The target is a bacterial NolW-like domain-containing protein, possibly just one domain of it. The site comprises the helical residues L97, K117 to S122, E149, L152, I153, Y156 and I157, and the loop from V123 to G125.

Target sequence: MKKFAVVIFMMAFCSTGFADLSQKVTMDFRDTDIREIFKLISEKAGMGIVIEKSVCGNMTLTIKNSTAKEALDMVSEASRFSWEKRGDTVLVTSKPLFIRKIRMIQLKHINFAEAAKILHHSVTGDLKVSPCEHLNGLVLNGTADAMAEAMLIIGYIDKKPVK

The binder is a nanobody, and it starts out with no reliable placement on the target.

Starting sequence: QVQLVESGGGLVQPGGSLRLSCAASGFTFSPSNMGWYRQAPGKQRELVARFLKGLLEIYADSVKGRFTISGDNAKNTVYLQMNSLKPEDTAVYYCNAARYENETSPNKTKYWGQGTQVTVSS

Modelled complex:
Amino acid sequence: MKKFAVVIFMMAFCSTGFADLSQKVTMDFRDTDIREIFKLISEKAGMGIVIEKSVCGNMTLTIKNSTAKEALDMVSEASRFSWEKRGDTVLVTSKPLFIRKIRMIQLKHINFAEAAKILHHSVTGDLKVSPCEHLNGLVLNGTADAMAEAMLIIGYIDKKPVK
Amino acid sequence: QVQLVESGGGLVQPGGSLRLSCAASGFTFSPSNMGWYRQAPGKQRELVARFLKGLLEIYADSVKGRFTISGDNAKNTVYLQMNSLKPEDTAVYYCNAARYENETSPNKTKYWGQGTQVTVSS
Repeated sequence: MKKFAVVIFMMAFCSTGFADLSQKVTMDFRDTDIREIFKLISEKAGMGIVIEKSVCGNMTLTIKNSTAKEALDMVSEASRFSWEKRGDTVLVTSKPLFIRKIRMIQLKHINFAEAAKILHHSVTGDLKVSPCEHLNGLVLNGTADAMAEAMLIIGYIDKKPVK
Repeated sequence: QVQLVESGGGLVQPGGSLRLSCAASGFTFSPSNMGWYRQAPGKQRELVARFLKGLLEIYADSVKGRFTISGDNAKNTVYLQMNSLKPEDTAVYYCNAARYENETSPNKTKYWGQGTQVTVSS
């Protein structure tokens, strides 16, 4: 019926697949791949979807009688991912604060194993620390906030020993 | 239930001082597992000050010499004394604490407080 209402504007009540983010959706997701969650909401709204490669993880949520826009907003607010409308397409990307960076650091004074231990215990953000033993170094892989925190900590601990 | 409650924020003129407190309840934290972070509008949350093992104090470059972190084990509380405040220090200040599964494990649960607003303006 609503499809045919759109075509009254254009032609007879022939249904068209117009994108409509105001369309109401009710969905229940349990430990569901977030890519599938974005995809299903977008499909209900008649939208295409493009998902950045970095989008991953599972999510549990219930959506009750919400617009597709509100549903996408809820998924975005509860995750590290954002969405935007590009024509009839939902584009899903990492929020700028969660984009991961990889950095190789060569330590001047502290041993790589000791530095890694301190970072594992102290950094609050999402950071993976891998040793580069032959250079007395670390490979850091993390979000911008975690990287900044790690670099600050390294600046304090990578000092000549105090007698 | 573990909770962190920040207090001591407010509005202050440039050059002024504030002392922030973070009281932890529901679990006893070592100050070495606690720290202060801040987030200004449109910016990422950043480390302001924390302790490292052996109670080494570390500070962001932008606050070094002006801010001092301290702890009170008996009160399960850490403090941030903020002196010579600048408009650039305007942010919501968050307390973070970590609860470790055991002392040799990298596994930990991180807790954040609700934040306290600090506004430095004429």

All structures and binding effects here are computed, and none is measured. Numbering is sequential along each chain, with no antibody scheme. Every mutant is made from the running best, initially the starting design, and compared with it.

Mutant 1 combines Y100W and S105V in CDR3, where neither original residue has an assignable contact. Is predicted binding preserved, improved or reduced?

Result: Preserved, roughly. A larger aromatic ring and a hydrophobic replacement for serine still leave the binder's placement uncertain. Neither mutation is kept.

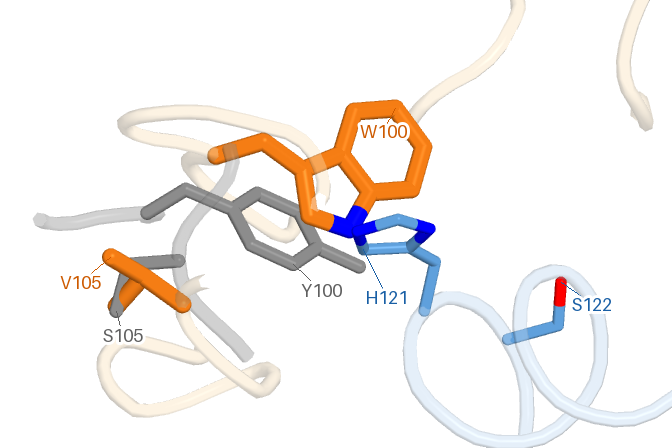
Y100W and S105V near target H121 and S122, with old side chains gray, new ones orange and target residues blue, as in all the close-ups. Dashes in these pictures mark polar contacts in a single prediction; a bond that most other predictions lack is treated as absent in the text.

Mutant 2 carries I58L in CDR2, where the isoleucine has no established partner. Does this leave predicted binding better or worse than the running best?

Result: Worse. Leucine is the same size but branches farther from the backbone. Shape may matter here, though no dependable contacts are available to show why. The mutation is dropped.

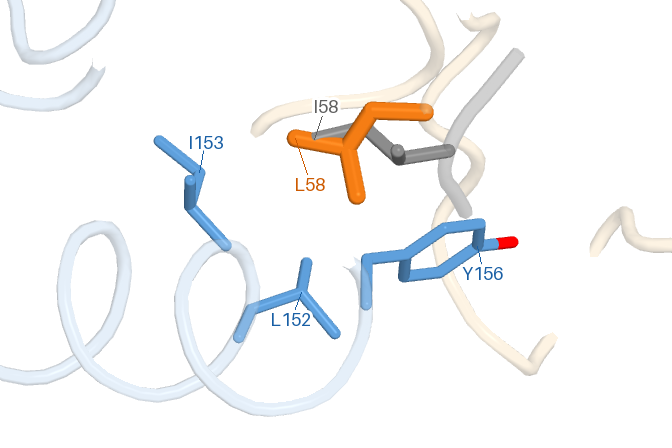
I58L with target L152, I153 and Y156.

Mutant 3 pairs L52V with I58F, at CDR2 positions whose contacts are unknown so far. What would you expect this to do to binding strength, if anything?

Result: Probably weaken it. One side chain shrinks, the other becomes aromatic, and the binder's position remains unresolved. Their effects cannot be separated, and both are discarded.

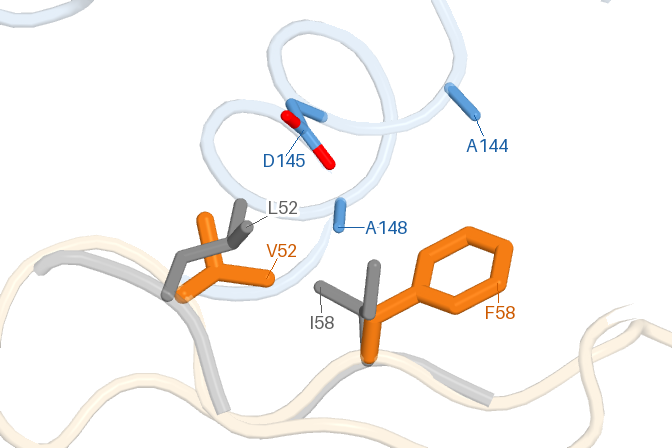
L52V and I58F with target A144, D145 and A148, the old binder overlaid on the new pose.

Mutant 4 introduces A98I in CDR3, replacing an alanine with no known target contact. Determine whether predicted binding rises.

Result: Yes, it rises. The binder now takes a credible position, with I98 lightly brushing target H121, S122, V123 and T124. The larger hydrophobic side chain may fill space where the helix runs into the loop, or it may steady CDR3. This mutant becomes the running best.

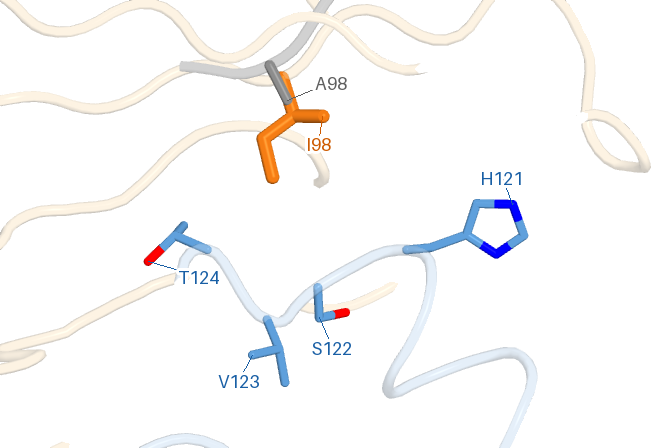
A98I with target H121, S122, V123 and T124.

Mutant 5 carries L52R. In the running best, this CDR2 leucine rests against target I118 and I153. Is predicted binding preserved, improved or reduced?

Result: Greatly reduced. The binder no longer settles in a definite place. A long, charged arginine is probably a poor partner for the isoleucines, which offer nothing to offset its charge. L52 stays.

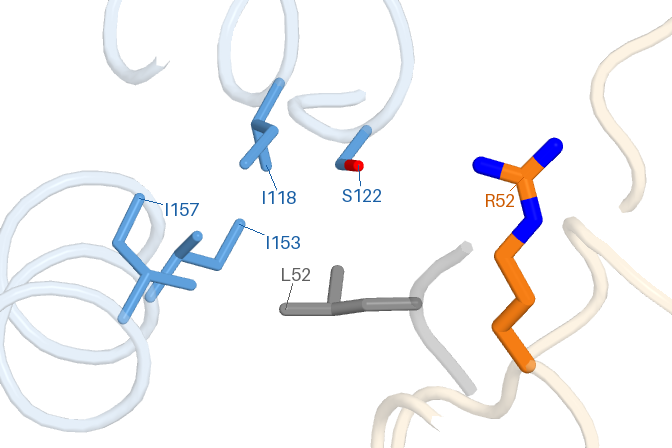
L52R overlaid on the earlier pose, with target I118, S122, I153 and I157.

Mutant 6 combines L52A and Y59F in CDR2. L52 contacts target I118 and I153, while Y59 hydrogen-bonds through its backbone to target Y156. Is predicted binding better or worse than in the running best?

Result: Far worse, and the placement becomes unreliable. Alanine probably leaves a hydrophobic gap. Phenylalanine retains the backbone groups of residue 59, making L52A the likelier cause, although this pair cannot establish that. Neither is kept.

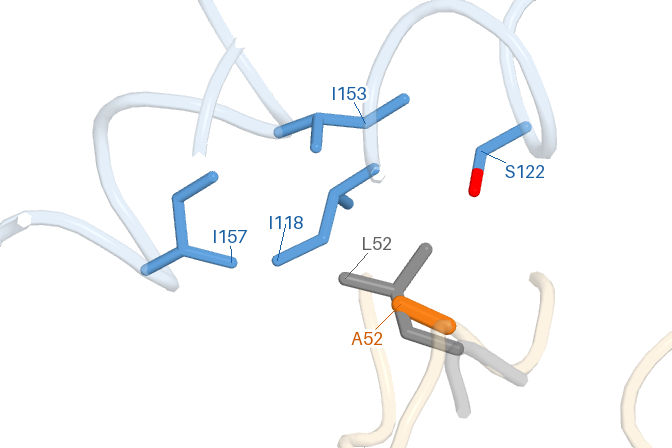
L52A overlaid on the earlier pose, with target I118, S122, I153 and I157.

Mutant 7 makes L52F and L56Y in CDR2. L52 lies against target I118 and I153, whereas L56 has no consistent partner. What would you expect to happen to binding strength?

Result: It probably weakens sharply. No trustworthy binding arrangement remains. A rigid ring may not fit where L52 sits, but the new tyrosine could also contribute. Both leucines stay.

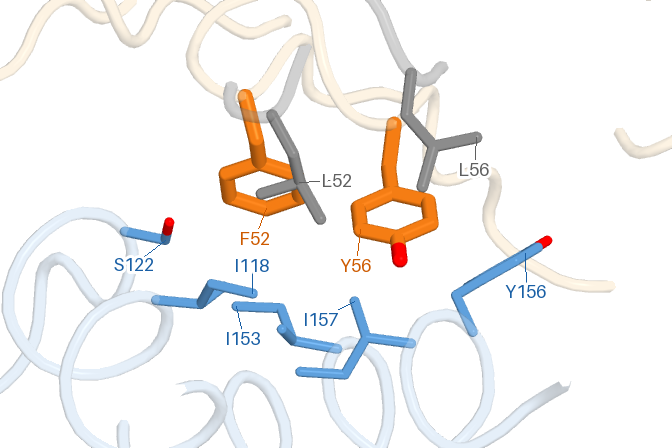
L52F and L56Y with target I118, S122, I153, Y156 and I157.

Mutant 8 carries I58M. This CDR2 isoleucine now nestles against target I153 and Y156. Determine whether predicted binding rises.

Result: No, it falls steeply, and the binder loses its defined position. Methionine is hydrophobic but longer and more flexible. Together with I58L, this suggests a preference for a compact side chain that branches next to the backbone. The mutation is rejected.

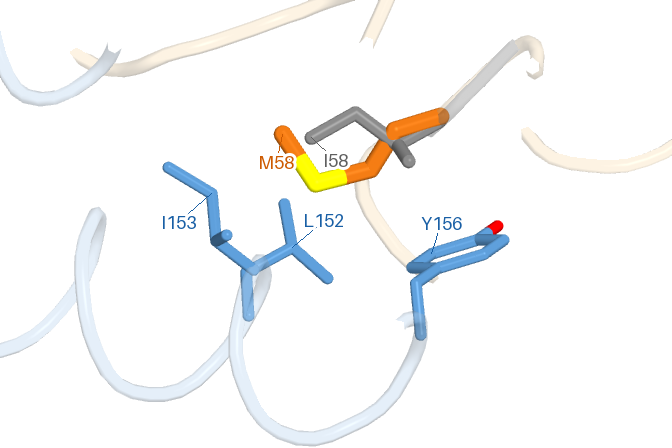
I58M overlaid on the earlier pose, with target L152, I153 and Y156.

Mutant 9 introduces K110Y in CDR3. The lysine lies against target T124 and hydrogen-bonds to its backbone. Is predicted binding preserved, improved or reduced?

Result: Reduced. The binder's placement is again uncertain. A stiff tyrosine may be unable to reach the loop backbone as a slender, flexible polar side chain can. It is not kept.

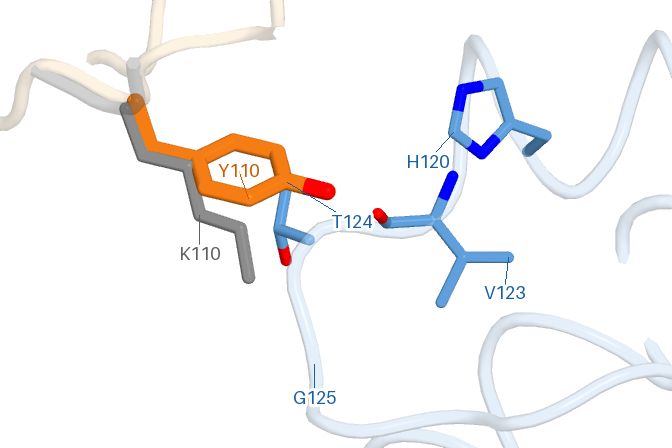
K110Y overlaid on the earlier pose, with target H120, V123, T124 and G125.

Mutant 10 pairs L52F in CDR2 with P106D in CDR3. L52 contacts target I118 and I153, and P106 only grazes target H120. Does the pair leave predicted binding better or worse than the running best?

Result: Far worse, with no dependable placement. Both mutants containing F52 fare badly, which points toward a poor fit for the ring. Each has a second mutation, however, and losing proline could loosen CDR3 here. Both mutations are dropped.

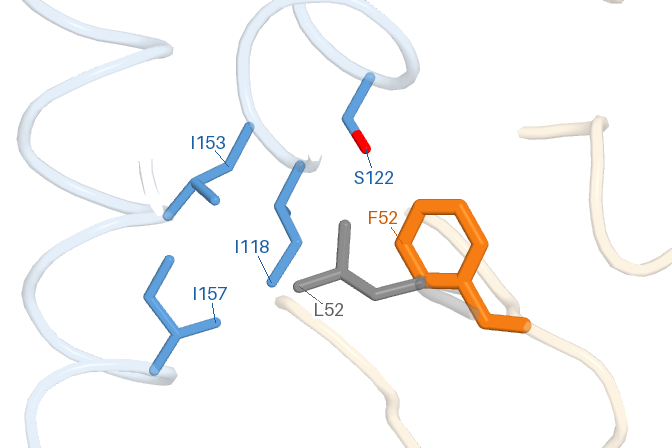
L52F overlaid on the earlier pose, with target I118, S122, I153 and I157.

Mutant 11 combines N96Y and K108R in CDR3. N96 makes slight contact with target T124, and K108 hydrogen-bonds to the backbone of target H120 and V123. What effect on binding strength would you expect?

Result: Probably a large loss. The model no longer places the binder with any certainty. Both side chains grow and could crowd the target loop, but this mutant alone cannot assign the cause. The running best is unchanged.

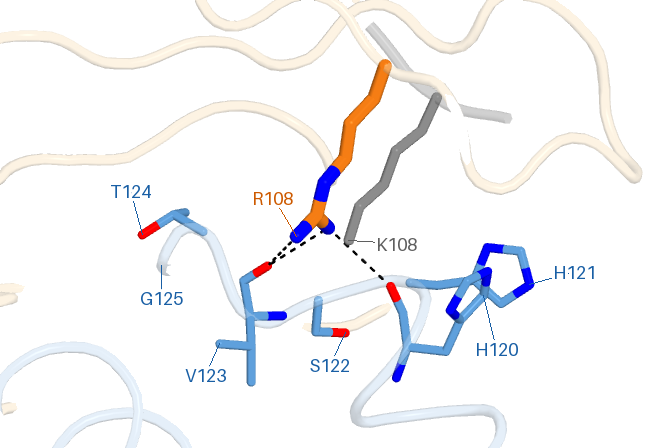
K108R with the target stretch from H120 to G125.

Mutant 12 carries K108R alone, replacing the lysine that bonds to the backbone of target H120 and V123. Determine whether predicted binding rises.

Result: Yes, it rises. R108 keeps those hydrogen bonds and also lies against H120, although binder Y100 loses a hydrogen bond to the backbone of target H121. Arginine's flat guanidinium group probably serves well by combining hydrogen-bond donors with a broad contact surface. This also implicates N96Y in mutant 11, alone or in combination with R108. K108R joins the running best.

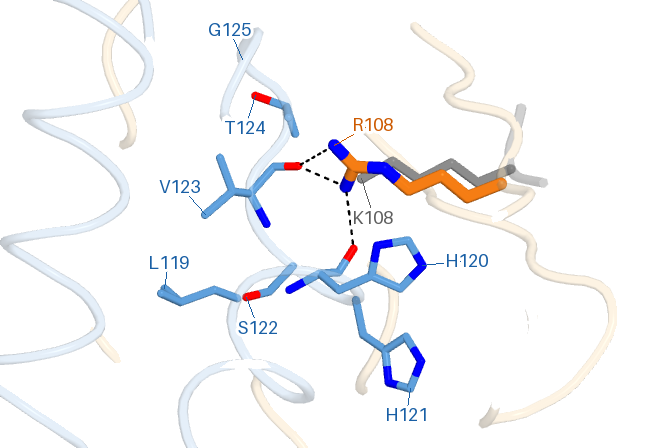
K108R with the target stretch from L119 to G125.

Mutant 13 makes I58V in CDR2 and Y100V in CDR3. I58 contacts target I153 and Y156, and Y100 leans on target H121. Is predicted binding preserved, improved or reduced?

Result: Improved. V58 meets target L152 and Y156, while V100 still contacts H121. Binder L47 now reaches target I153 and binder L56 reaches Y156, though binder Q44 loses touch with target L97. Smaller side chains may let the surfaces settle together, and valine retains isoleucine's branching next to the backbone. Neither mutation can be credited alone, and both are carried forward.

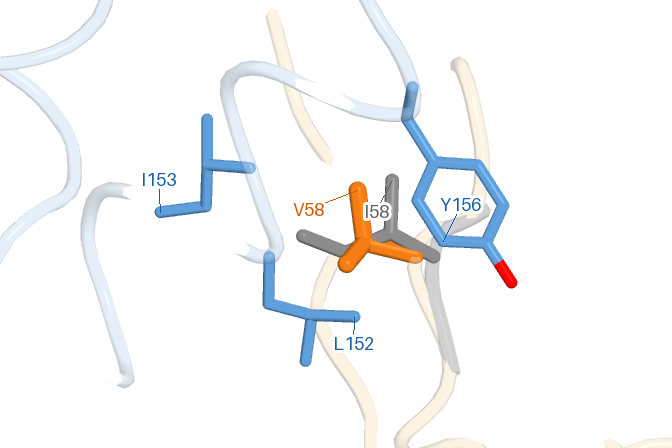
I58V with target L152, I153 and Y156.

Mutant 14 combines E103D and K110Q in CDR3. E103 has no lasting target contact, while K110 touches target T124 and hydrogen-bonds to its backbone. Is predicted binding better or worse than in the running best?

Result: Better. D103 rests against target K117 and forms a salt bridge with it. Q110 keeps lysine's interactions with T124, so these evidently need no positive charge, and binder Q44 regains target L97. The shorter acid may hold its charge in a better spot, but the gain belongs to the pair. Both enter the running best.

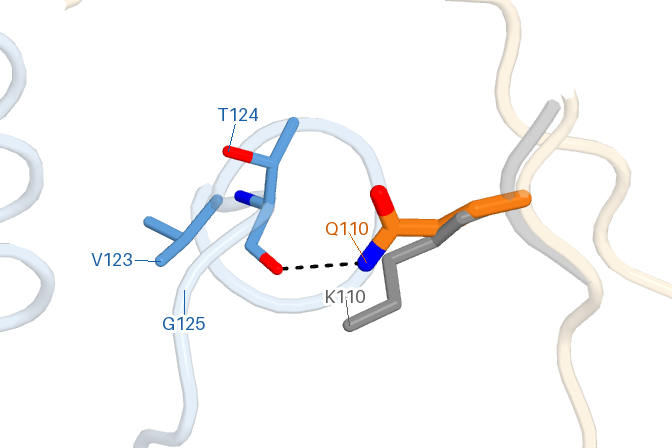
K110Q with target V123, T124 and G125.

Mutant 15 introduces N107H in CDR3, where the asparagine just skims target H120. What would you expect this to do to binding strength, if anything?

Result: Probably nothing. H107 touches H120 just as lightly, suggesting a peripheral position. Binder K64 gains a hydrogen bond to target Y156, with no clear predicted benefit. The mutation is not kept.

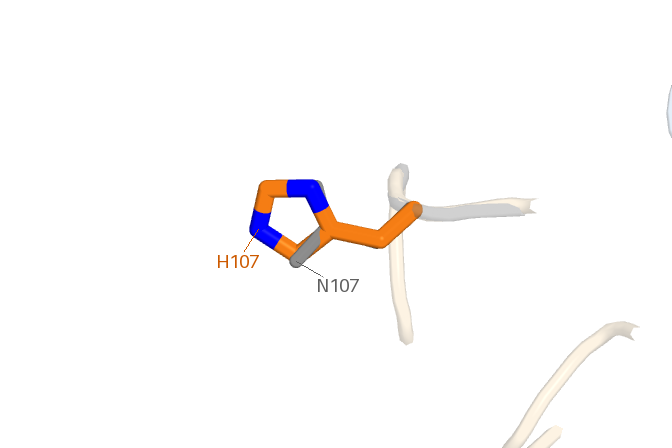
N107H, with no target residue near enough to be drawn.

The best design overall is mutant 14, carrying I58V, A98I, Y100V, E103D, K108R and K110Q. It is predicted to bind far better than the starting design, although confidence in its interface is only moderate.

Final sequence: QVQLVESGGGLVQPGGSLRLSCAASGFTFSPSNMGWYRQAPGKQRELVARFLKGLLEVYADSVKGRFTISGDNAKNTVYLQMNSLKPEDTAVYYCNAIRVENDTSPNRTQYWGQGTQVTVSS

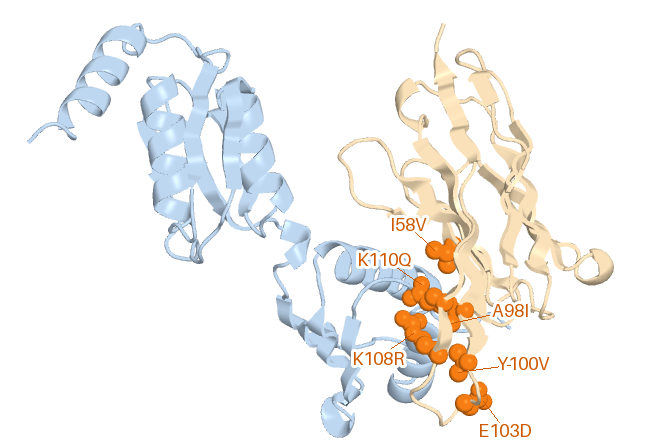
The whole final complex, with the target pale blue, the binder pale orange and side chains that differ from the start as orange spheres.

On the target's hydrophobic helical surface, the predictions favor closely fitting aliphatic side chains. Leucine at binder position 52 covers target I118 and I153, and a compact, beta-branched residue such as valine at 58 meets L152 and Y156. Binder L56 and the backbone of Y59 also engage Y156, while framework residues Y37 and L47 contact target E149.

Along target H120 to T124, they favor branched hydrophobic residues at binder positions 98 and 100, together with hydrogen-bond donors for the exposed backbone: arginine at 108, glutamine or lysine at 110, and the unchanged R50. Aspartate at 103 complements target K117, though it is tested only alongside Q110.

The predictions argue against arginine at 52, leucine or methionine at 58, and tyrosine at 110. With less certainty, because these appear only in pairs, they also disfavor shrinking residue 52 or placing aromatic rings at 52, 58 or 96.